Mutating a minibinder against a cystatin domain-containing protein

The target is a cystatin domain-containing protein from Rhynchospora: MKHFFIMLPLLLISLSFHVPTSHSAGGWKPIENITDPHVQEIGNYAVSEHNRQSGDNLEFLGVMSGEKQVVAGTNYRLVLEASDEEGNVASYQAVVYERVWEGYRELNSFNHV

The starting minibinder is: MSLKEKAELYFRQFIDEARAYIINLRQAGPGGQLTPEVEREIRAKIEEARQRYLPKRAEVAAEAQ

A model of the two together, with the target as the first chain:
């Protein structure tokens, strides 16, 4: 019957689910608990390091969403809110690399979004 | 407390209240994403805090000049 052919697209979706995630050195995965104190600490580090590098004086408000990627360490890609000295609030995307066993952090990018 | 210190206290109150709204009102769907409705509520609450404190800060800062 004609209805059997409609079900075939579901199998193709399953195949695409297999390939890139299992073999990449950590595809980006959503952070399930964004209120985790460590995640918020990474966001605060990103704003502090951005201020140090740029001369800005942003105040970290909180991480709104994020993803993480396991490499030899962890990459975090966070959307966070921060206020300037005048109280203007904006969203920023930050990428932070961390090797927790070495206590190492590095801000790789910080952009207004 | 000096006028300059009072102005900074208003700004700090704004920051502390905004931080509290993000932590308390944040609801993440699967994968740590906010719903559009929760995001709008957080932004509205932050704007309310701005209007509560920043006009007072500006008034006090002007008096300190």
């Amino acid at each position: 019957m004609k209805h059997f052919f409609i079900m075939l697209p579901l199998l193709l979706i399953s195949l695409s689910f297999h390939v890139p995630t299992s073999h990449s050195a950590g595809g980006w995965k959503p952070i399930e608990n964004i209120t985790d104190p460590h995640v918020q600490e990474i966001g605060n580090y990103a704003v502090s390091e951005h201020n140090r590098q740029s001369g800005d004086n942003l105040e970290f408000l909180g991480v709104m969403s994020g993803e993480k990627q396991v490499v030899a360490g962890t990459n975090y890609r966070l959307v966070l809110e921060a206020s300037d000295e005048e109280g203007n609030v904006a969203s920023y995307q930050a990428v932070v690399y961390e090797r927790v066993w070495e206590g190492y952090r590095e801000l790789n990018s910080f952009n207004h979004v | 407390m000096s006028l300059k210190e009072k102005a900074e206290l208003y700004f700090r109150q704004f920051i502390d209240e905004a931080r509290a709204y993000i932590i308390n009102l944040r609801q993440a769907g699967p994968g740590g994403q906010l719903t559009p409705e929760v995001e709008r509520e957080i932004r509205a609450k932050i704007e309310e805090a701005r209007q509560r404190y920043l006009p007072k800060r500006a008034e006090v800062a002007a008096e300190a000049q």

All structures and binding effects described here come from computed predictions, and none has been measured.

1. What does p.Arg12Lys/p.Glu39Val/p.Ile46Tyr/p.Leu54Asn do to the starting binder, our first parent? Predicted affinity falls sharply. In the parent, Arg12 on helix 1 forms a salt bridge with target Glu59. On helix 2, Leu54 rests against target Gly87, while Glu39 and Ile46 graze target Met64 and Val89, respectively. The mutant has no reliable placement on the target, so its contacts are unknown. A bulky tyrosine may crowd the interface, but no single mutation can be blamed, and the parent stays.

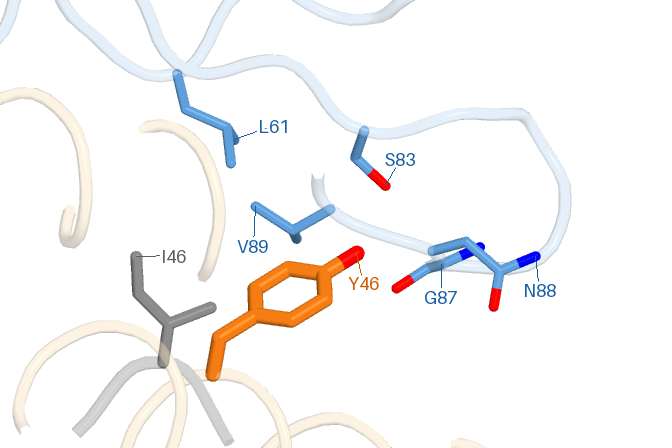
Binder p.Ile46Tyr is overlaid on the parent near target Leu61 and Val89, with the old side chain gray, the new one orange and target residues blue. Throughout, dashed lines are the polar contacts of just the one model drawn; the text goes by what most predictions agree on, which may be fewer bonds.

2. How does p.Arg26Ile fare alone? By the model, this design is much less likely to bind, and it is dropped. The parent's Arg26, on helix 1, lies against Ile34 and Thr35 in a target loop. Isoleucine could in principle offer nonpolar packing there, yet no convincing complex emerges in this sequence background. The contacts do not explain why.

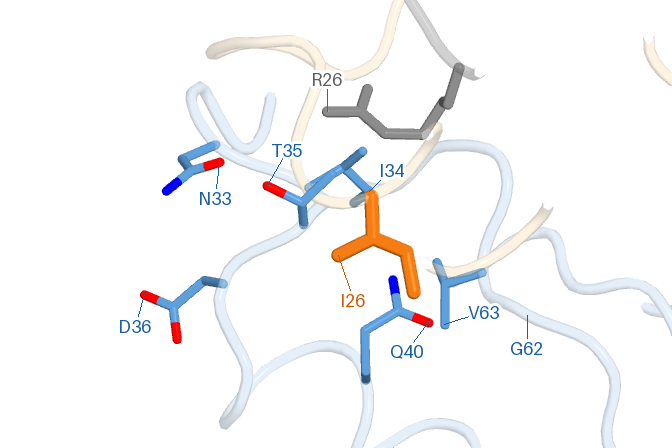
Binder p.Arg26Ile is overlaid on the parent beside target Ile34 and Thr35.

3. What follows from p.Arg12His/p.Phe14Tyr/p.Ala18Asn/p.Gln33His? Predicted affinity falls far below the parent's. On the parent's helix 1, Arg12 pairs with target Glu59, Phe14 covers target Gly87 and Ala18 meets target Leu61, while Gln33 in the binder's loop has no lasting partner. The mutant cannot be placed with confidence. Losing a dependable positive charge, or pushing a polar amide against leucine, could each be costly.

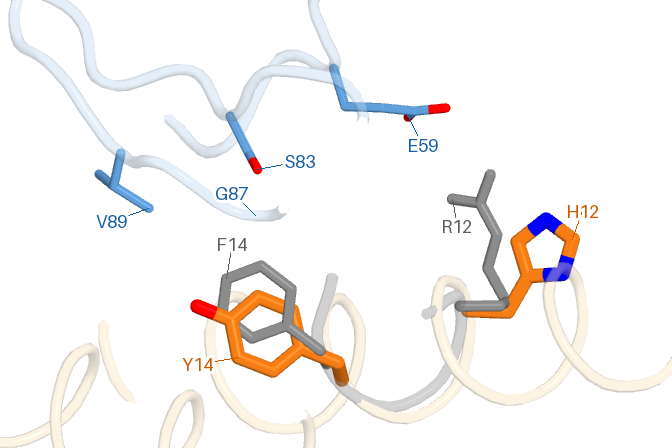
Binder p.Arg12His/p.Phe14Tyr is overlaid on the parent near target Glu59 and Gly87.

4. Where does p.Ser2Thr/p.Arg26Ile/p.Gln33Lys/p.Arg57Lys take us? Binding becomes far less likely, by the model, so the parent is kept. Its Ser2 and Gln33 make no steady contact, Arg26 touches target Ile34 and Thr35, and Arg57 on helix 2 hydrogen-bonds to the backbone of target Glu85. No clear binding arrangement remains. Since p.Arg26Ile alone has that effect on this parent, we learn little about its companions.

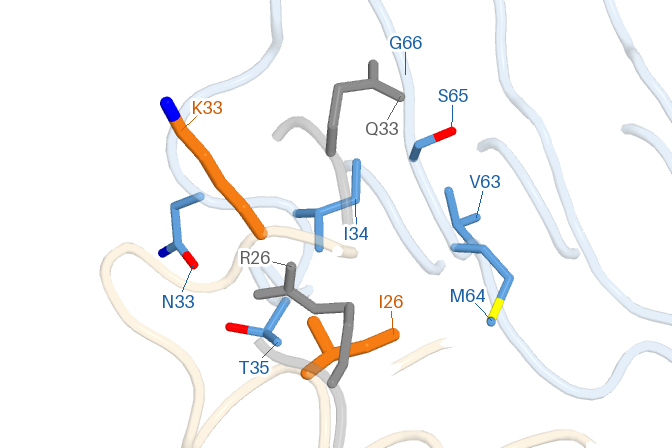
Binder p.Arg26Ile/p.Gln33Lys is overlaid on the parent near target Ile34, Thr35 and Ser65.

5. What would you expect of p.Phe11Trp/p.Gln13Met/p.Phe14Tyr/p.Leu34Ala? Predicted affinity rises, and this design becomes the parent. On helix 1, Phe11 only packed against target Glu59 and Glu85, whereas Trp11, with its ring NH, hydrogen-bonds to Glu59 and lies against Glu85 and Gly87. Binder Tyr14 keeps phenylalanine's contact with target Gly87 and adds a hydrogen bond to its backbone; position 13 stays out of contact. In the binder's loop, Ala34 still touches target Met64 and now bonds with it backbone to backbone, while Gln33 reaches target Ser65 and the backbones of Ile31 and Gly66. Perhaps the smaller alanine lets the loop settle closer, though the credit cannot be divided. The gain comes despite binder Leu54 and Arg57 losing their contacts and Arg26 leaving target Thr35.

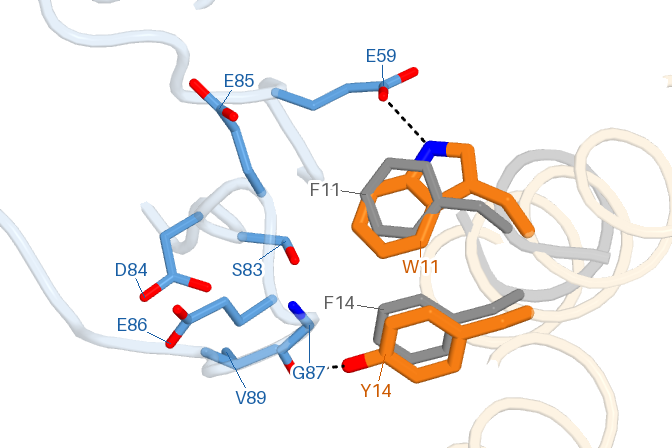
Binder p.Phe11Trp/p.Phe14Tyr is shown with target Glu59, Glu85 and Gly87.

6. How does this parent respond to p.Arg43Leu? It becomes much less likely to bind, by the model, and the mutation is discarded. Arg43 extends from helix 2 to form a salt bridge with target Glu81 and lean on target Val89. Leucine is shorter and uncharged, and the mutant finds no dependable position. With only one residue changed, we can reasonably infer that arginine's charge, reach or both matter here.

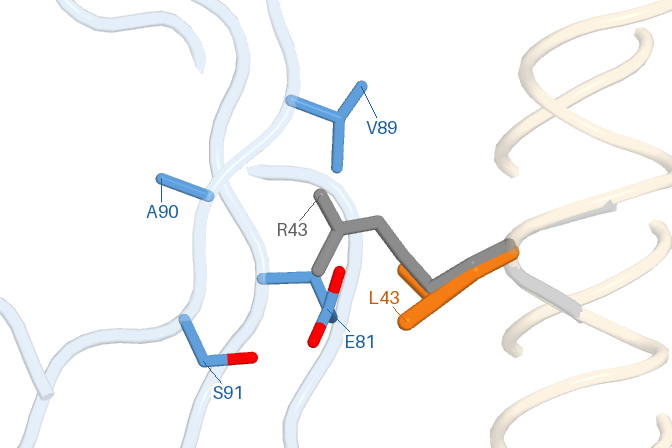
Binder p.Arg43Leu is overlaid on the parent beside target Glu81, Val89 and Ser91.

7. What about p.Trp11Leu/p.Gly32Met/p.Arg50Gln? A steep fall in predicted affinity leaves the parent in place. Its Trp11 hydrogen-bonds to target Glu59, and its loop Gly32 skims target Ile34, Thr35 and Met64. Arg50, on helix 2, bonds to target Asn88 and the backbones of Glu86 and Gly87. The new complex is too uncertain to read, but each mutation is a suspect: leucine's side chain cannot hydrogen-bond, methionine adds bulk, and glutamine offers fewer donors than arginine.

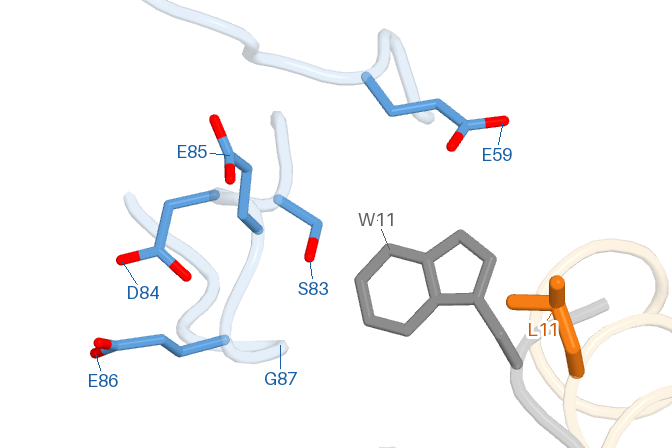
Binder p.Trp11Leu is overlaid on the parent near target Glu59, Glu85 and Gly87.

8. Which way does p.Tyr14Phe/p.Ile15Arg/p.Ile22Val/p.Ile46Met move the design? Predicted affinity falls, and the parent stands. Binder Phe14 still covers target Gly87 but lacks the hydroxyl that bonded to its backbone. Binder Arg15 gains a salt bridge with target Glu59 while giving up isoleucine's contact with target Leu61. The shorter Val22 no longer reaches target Met64, and Met46 meets target Val89 as isoleucine did. Binder Trp11 and Gln33 also lose their bonds to target Glu59 and Ile31, respectively. The added salt bridge apparently cannot repay these losses.

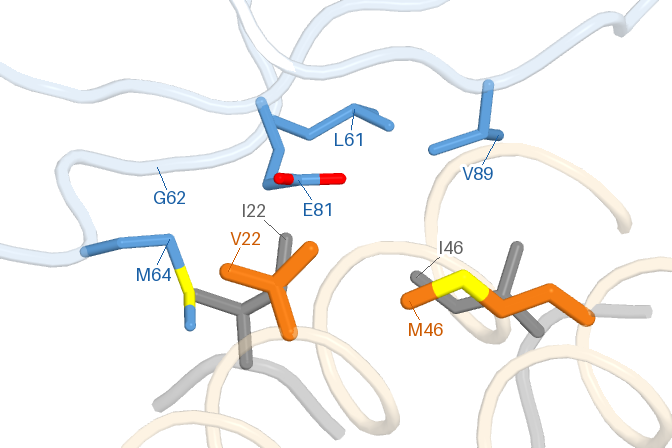
Binder p.Ile22Val/p.Ile46Met is shown with target Leu61, Met64 and Val89.

9. What comes of p.Ile22Val/p.Arg26Ile/p.Gly31Ala/p.Ala34Leu? The model makes binding far less likely, and nothing is carried forward. The parent's Ile22 sits among target Leu61, Gly62, Met64 and Glu81, and its Arg26 touches target Ile34. Its loop residues Gly31 and Ala34 make backbone hydrogen bonds with target Ile34 and Met64, respectively. Larger side chains may disturb that close approach, but without a trustworthy mutant complex this remains a guess.

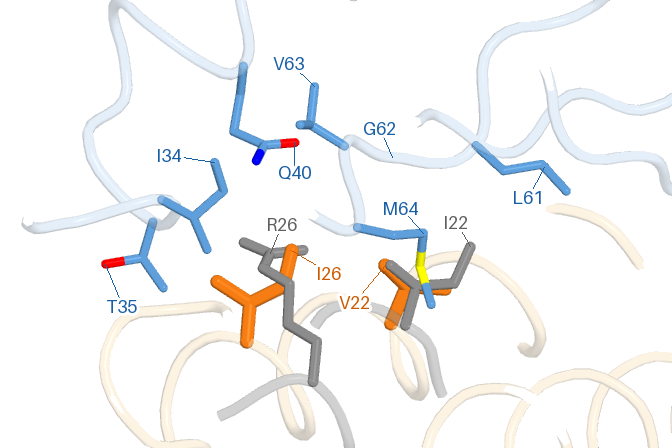
Binder p.Ile22Val/p.Arg26Ile is overlaid on the parent near target Ile34, Leu61 and Met64.

10. And what of p.Arg12Leu/p.Ala18Asp/p.Ile22Val/p.Arg26Ile? Predicted affinity falls a long way, so we keep the parent. All these mutations lie on the contact face of helix 1, and the mutant's placement is unresolved. Leu12 cannot preserve the salt bridge to target Glu59, and Asp18 puts a charge where alanine met target Leu61. Both make the binder more negative opposite an acidic surface, which plausibly hurts, although the mutations at binder positions 22 and 26 may contribute.

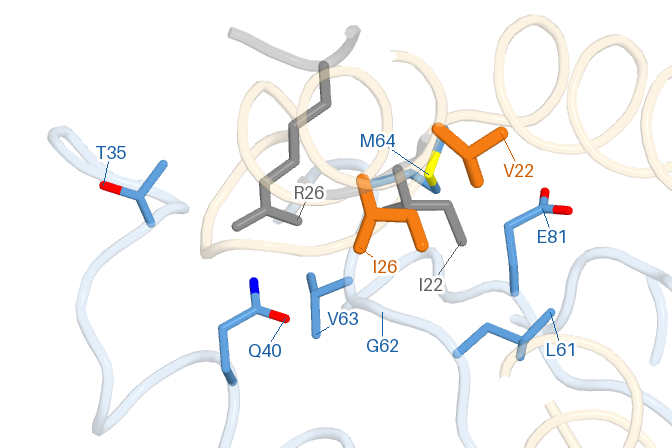
Binder p.Ile22Val/p.Arg26Ile is overlaid on the parent near target Thr35, Met64 and Glu81.

11. How does p.Leu3Pro/p.Lys6Arg/p.Arg26Ile turn out? This design is more likely to bind, by the model, and takes over as parent. Positions 3 and 6, early in helix 1, have no steady target contact before or after. Where Arg26 touched only target Ile34, Ile26 nestles against Ile34, Thr35 and Met64, a largely nonpolar patch suited to its branched side chain. Nearby, binder Ile23 now meets target Thr35 and Gln40, and binder Gln27 hydrogen-bonds to Thr35. Recall that p.Arg26Ile alone was strongly disfavored in the starting binder. Its value seems to depend on context, perhaps the loop contacts acquired in design 5 or the accompanying mutations here.

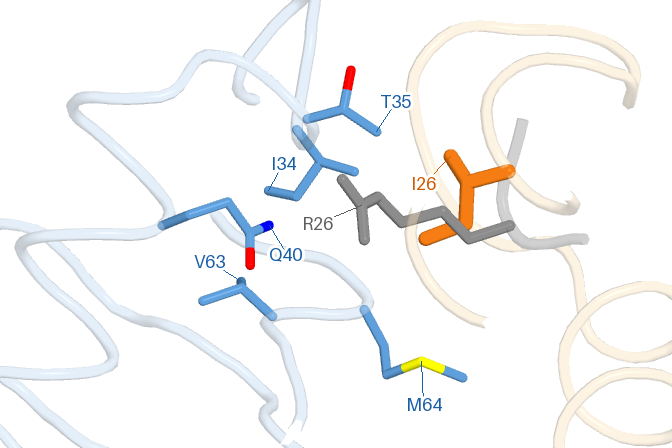
Binder p.Arg26Ile is shown with target Ile34, Thr35 and Met64.

12. What happens with p.Trp11Asn/p.Arg19Met/p.Gln33Thr? Predicted affinity falls heavily, and the design is set aside. The parent's Arg19, on helix 1, forms a salt bridge with target Glu59, bonds to the backbone of target Phe60 and lies along Leu61. Methionine could replace only the packing. Likewise, Asn11 lacks the broad ring that covered target Glu85 and Gly87, and Thr33 may be too short to span the backbones of target Ile31 and Gly66. These are inferences, since the mutant yields no credible complex.

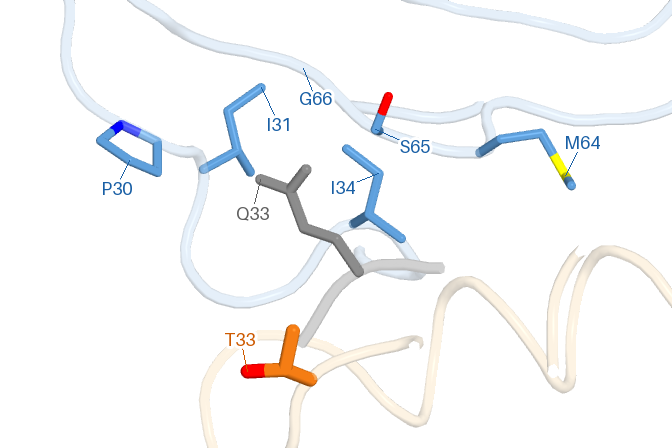
Binder p.Gln33Thr is overlaid on the parent near target Ile31, Ser65 and Gly66.

13. Where does p.Ile22Val/p.Ile23Arg/p.Gln33Glu leave the binder? It is far less likely to bind, by the model, and the parent remains. Val22 again loses target Met64, Arg23 abandons isoleucine's contacts with target Thr35 and Gln40, and Glu33 keeps none of glutamine's contacts. A carboxylate cannot donate hydrogen bonds as an amide does, which may explain that last loss. Binder Ile26 and Gln27 also let go of the target's Ile34–Thr35 loop, and fresh packing against target Val63 and Met64 evidently does not compensate.

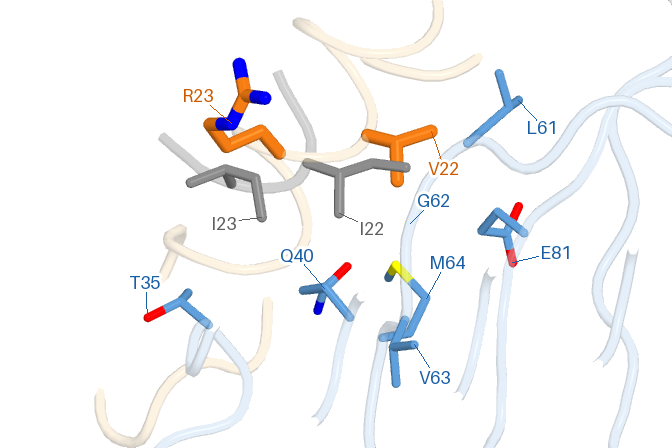
Binder p.Ile22Val/p.Ile23Arg is shown with target Thr35, Gln40 and Met64.

14. What do you make of p.Trp11Arg/p.Ile22Pro/p.Gln33Asn/p.Arg43Lys? The fall in predicted affinity is large, and we stay with the parent. Arg11 gains a salt bridge to target Glu59 but loses tryptophan's packing. Pro22 retains target Gly62 and Met64, loses Leu61 and Glu81, and may distort helix 1. The shorter Asn33 still bonds to target Gly66 but no longer to Ile31. Lys43 only brushes target Glu81 and Ser91, where arginine made a salt bridge and a hydrogen bond, suggesting that positive charge alone is insufficient there.

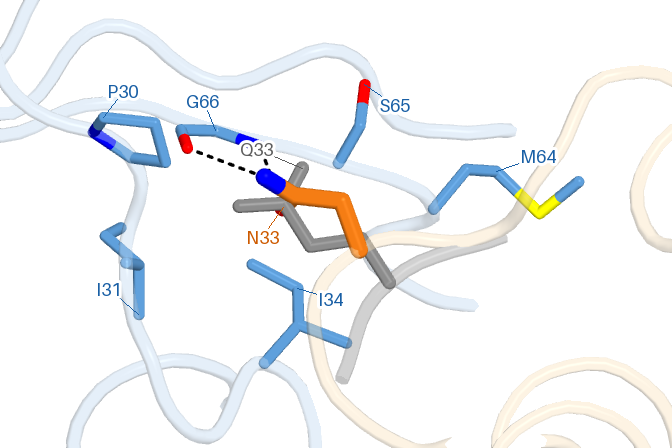
Binder p.Gln33Asn is shown with target Ile31, Ser65 and Gly66.

15. What is the effect of p.Tyr21His? Predicted affinity rises, giving us a new parent. Neither tyrosine nor histidine at this helix 1 position holds a contact with the target, and the only interface difference is that binder Gln33 stops touching target Ile34. The gain belongs to this lone mutation, but the contacts do not account for it.

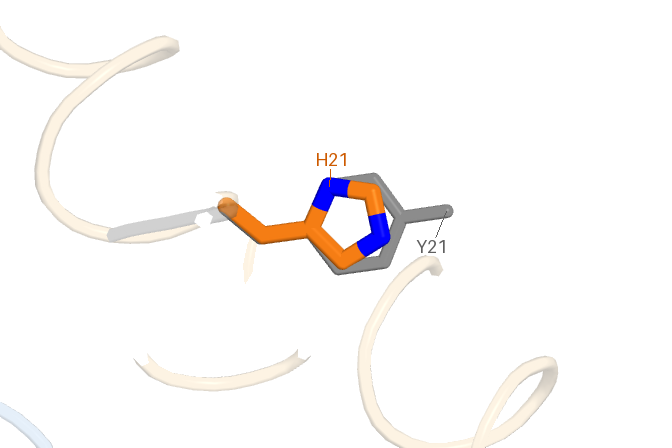
Binder p.Tyr21His is shown, with no target residue near enough to draw.

16. How does p.Arg50His compare with the parent? By the model, it is much less likely to bind and is not kept. Arg50 reaches from helix 2 to lie against target Gly87 and hydrogen-bond with Asn88 and the backbones of Glu86 and Gly87. With histidine, no well-defined complex is predicted. A short, mostly neutral ring probably cannot reproduce the bonds made by arginine's long side chain and guanidinium tip.

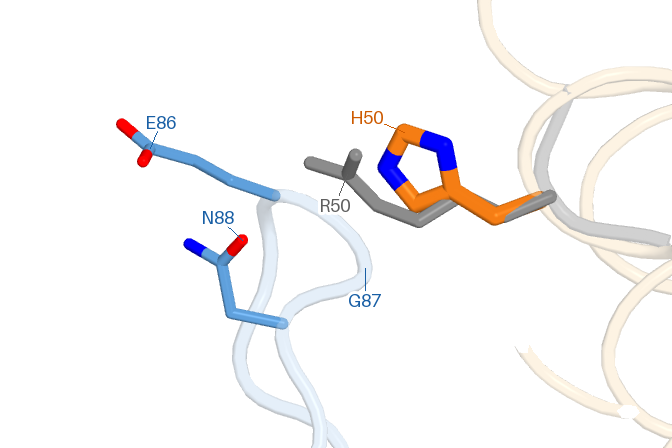
Binder p.Arg50His is overlaid on the parent beside target Glu86, Gly87 and Asn88.

The best overall is design 15, which also carries the mutations of designs 5 and 11 and is, by the model, far more likely to bind than the starting binder: MSPKERAELYWRMYIDEARAHIINLIQAGPGGQATPEVEREIRAKIEEARQRYLPKRAEVAAEAQ

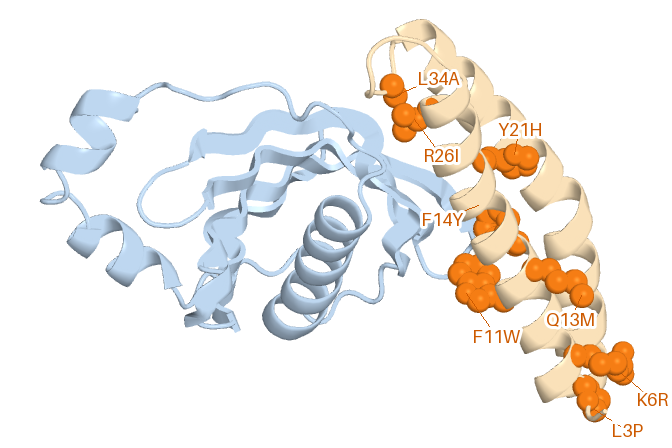
The final complex has the target in pale blue and the binder in pale orange, with side chains that differ from the start as orange spheres.

What, then, does this target want? Along binder helix 1, the predictions favor hydrogen-bonding aromatics, Trp11 and Tyr14, over target Gly87, with Arg12 and Arg19 facing target Glu59. They favor nonpolar Ile15, small Ala18 and Ile22 around target Leu61 and, in the final sequence context, Ile23 and Ile26 against target Thr35. In the binder's loop, Gly32, Gln33 and Ala34 supply hydrogen bonds to the target's backbone. On helix 2, single mutations give the clearest support for Arg43, opposite target Glu81, and Arg50, at target Glu86 to Asn88. Binder His21 is preferred to tyrosine for no evident reason.

The predictions argue against shortening those helix 2 arginines. Less certainly, because the mutations come in groups, they disfavor polar residues at binder position 18, valine or proline at 22, replacing Gln33, and trading established packing for another salt bridge to target Glu59.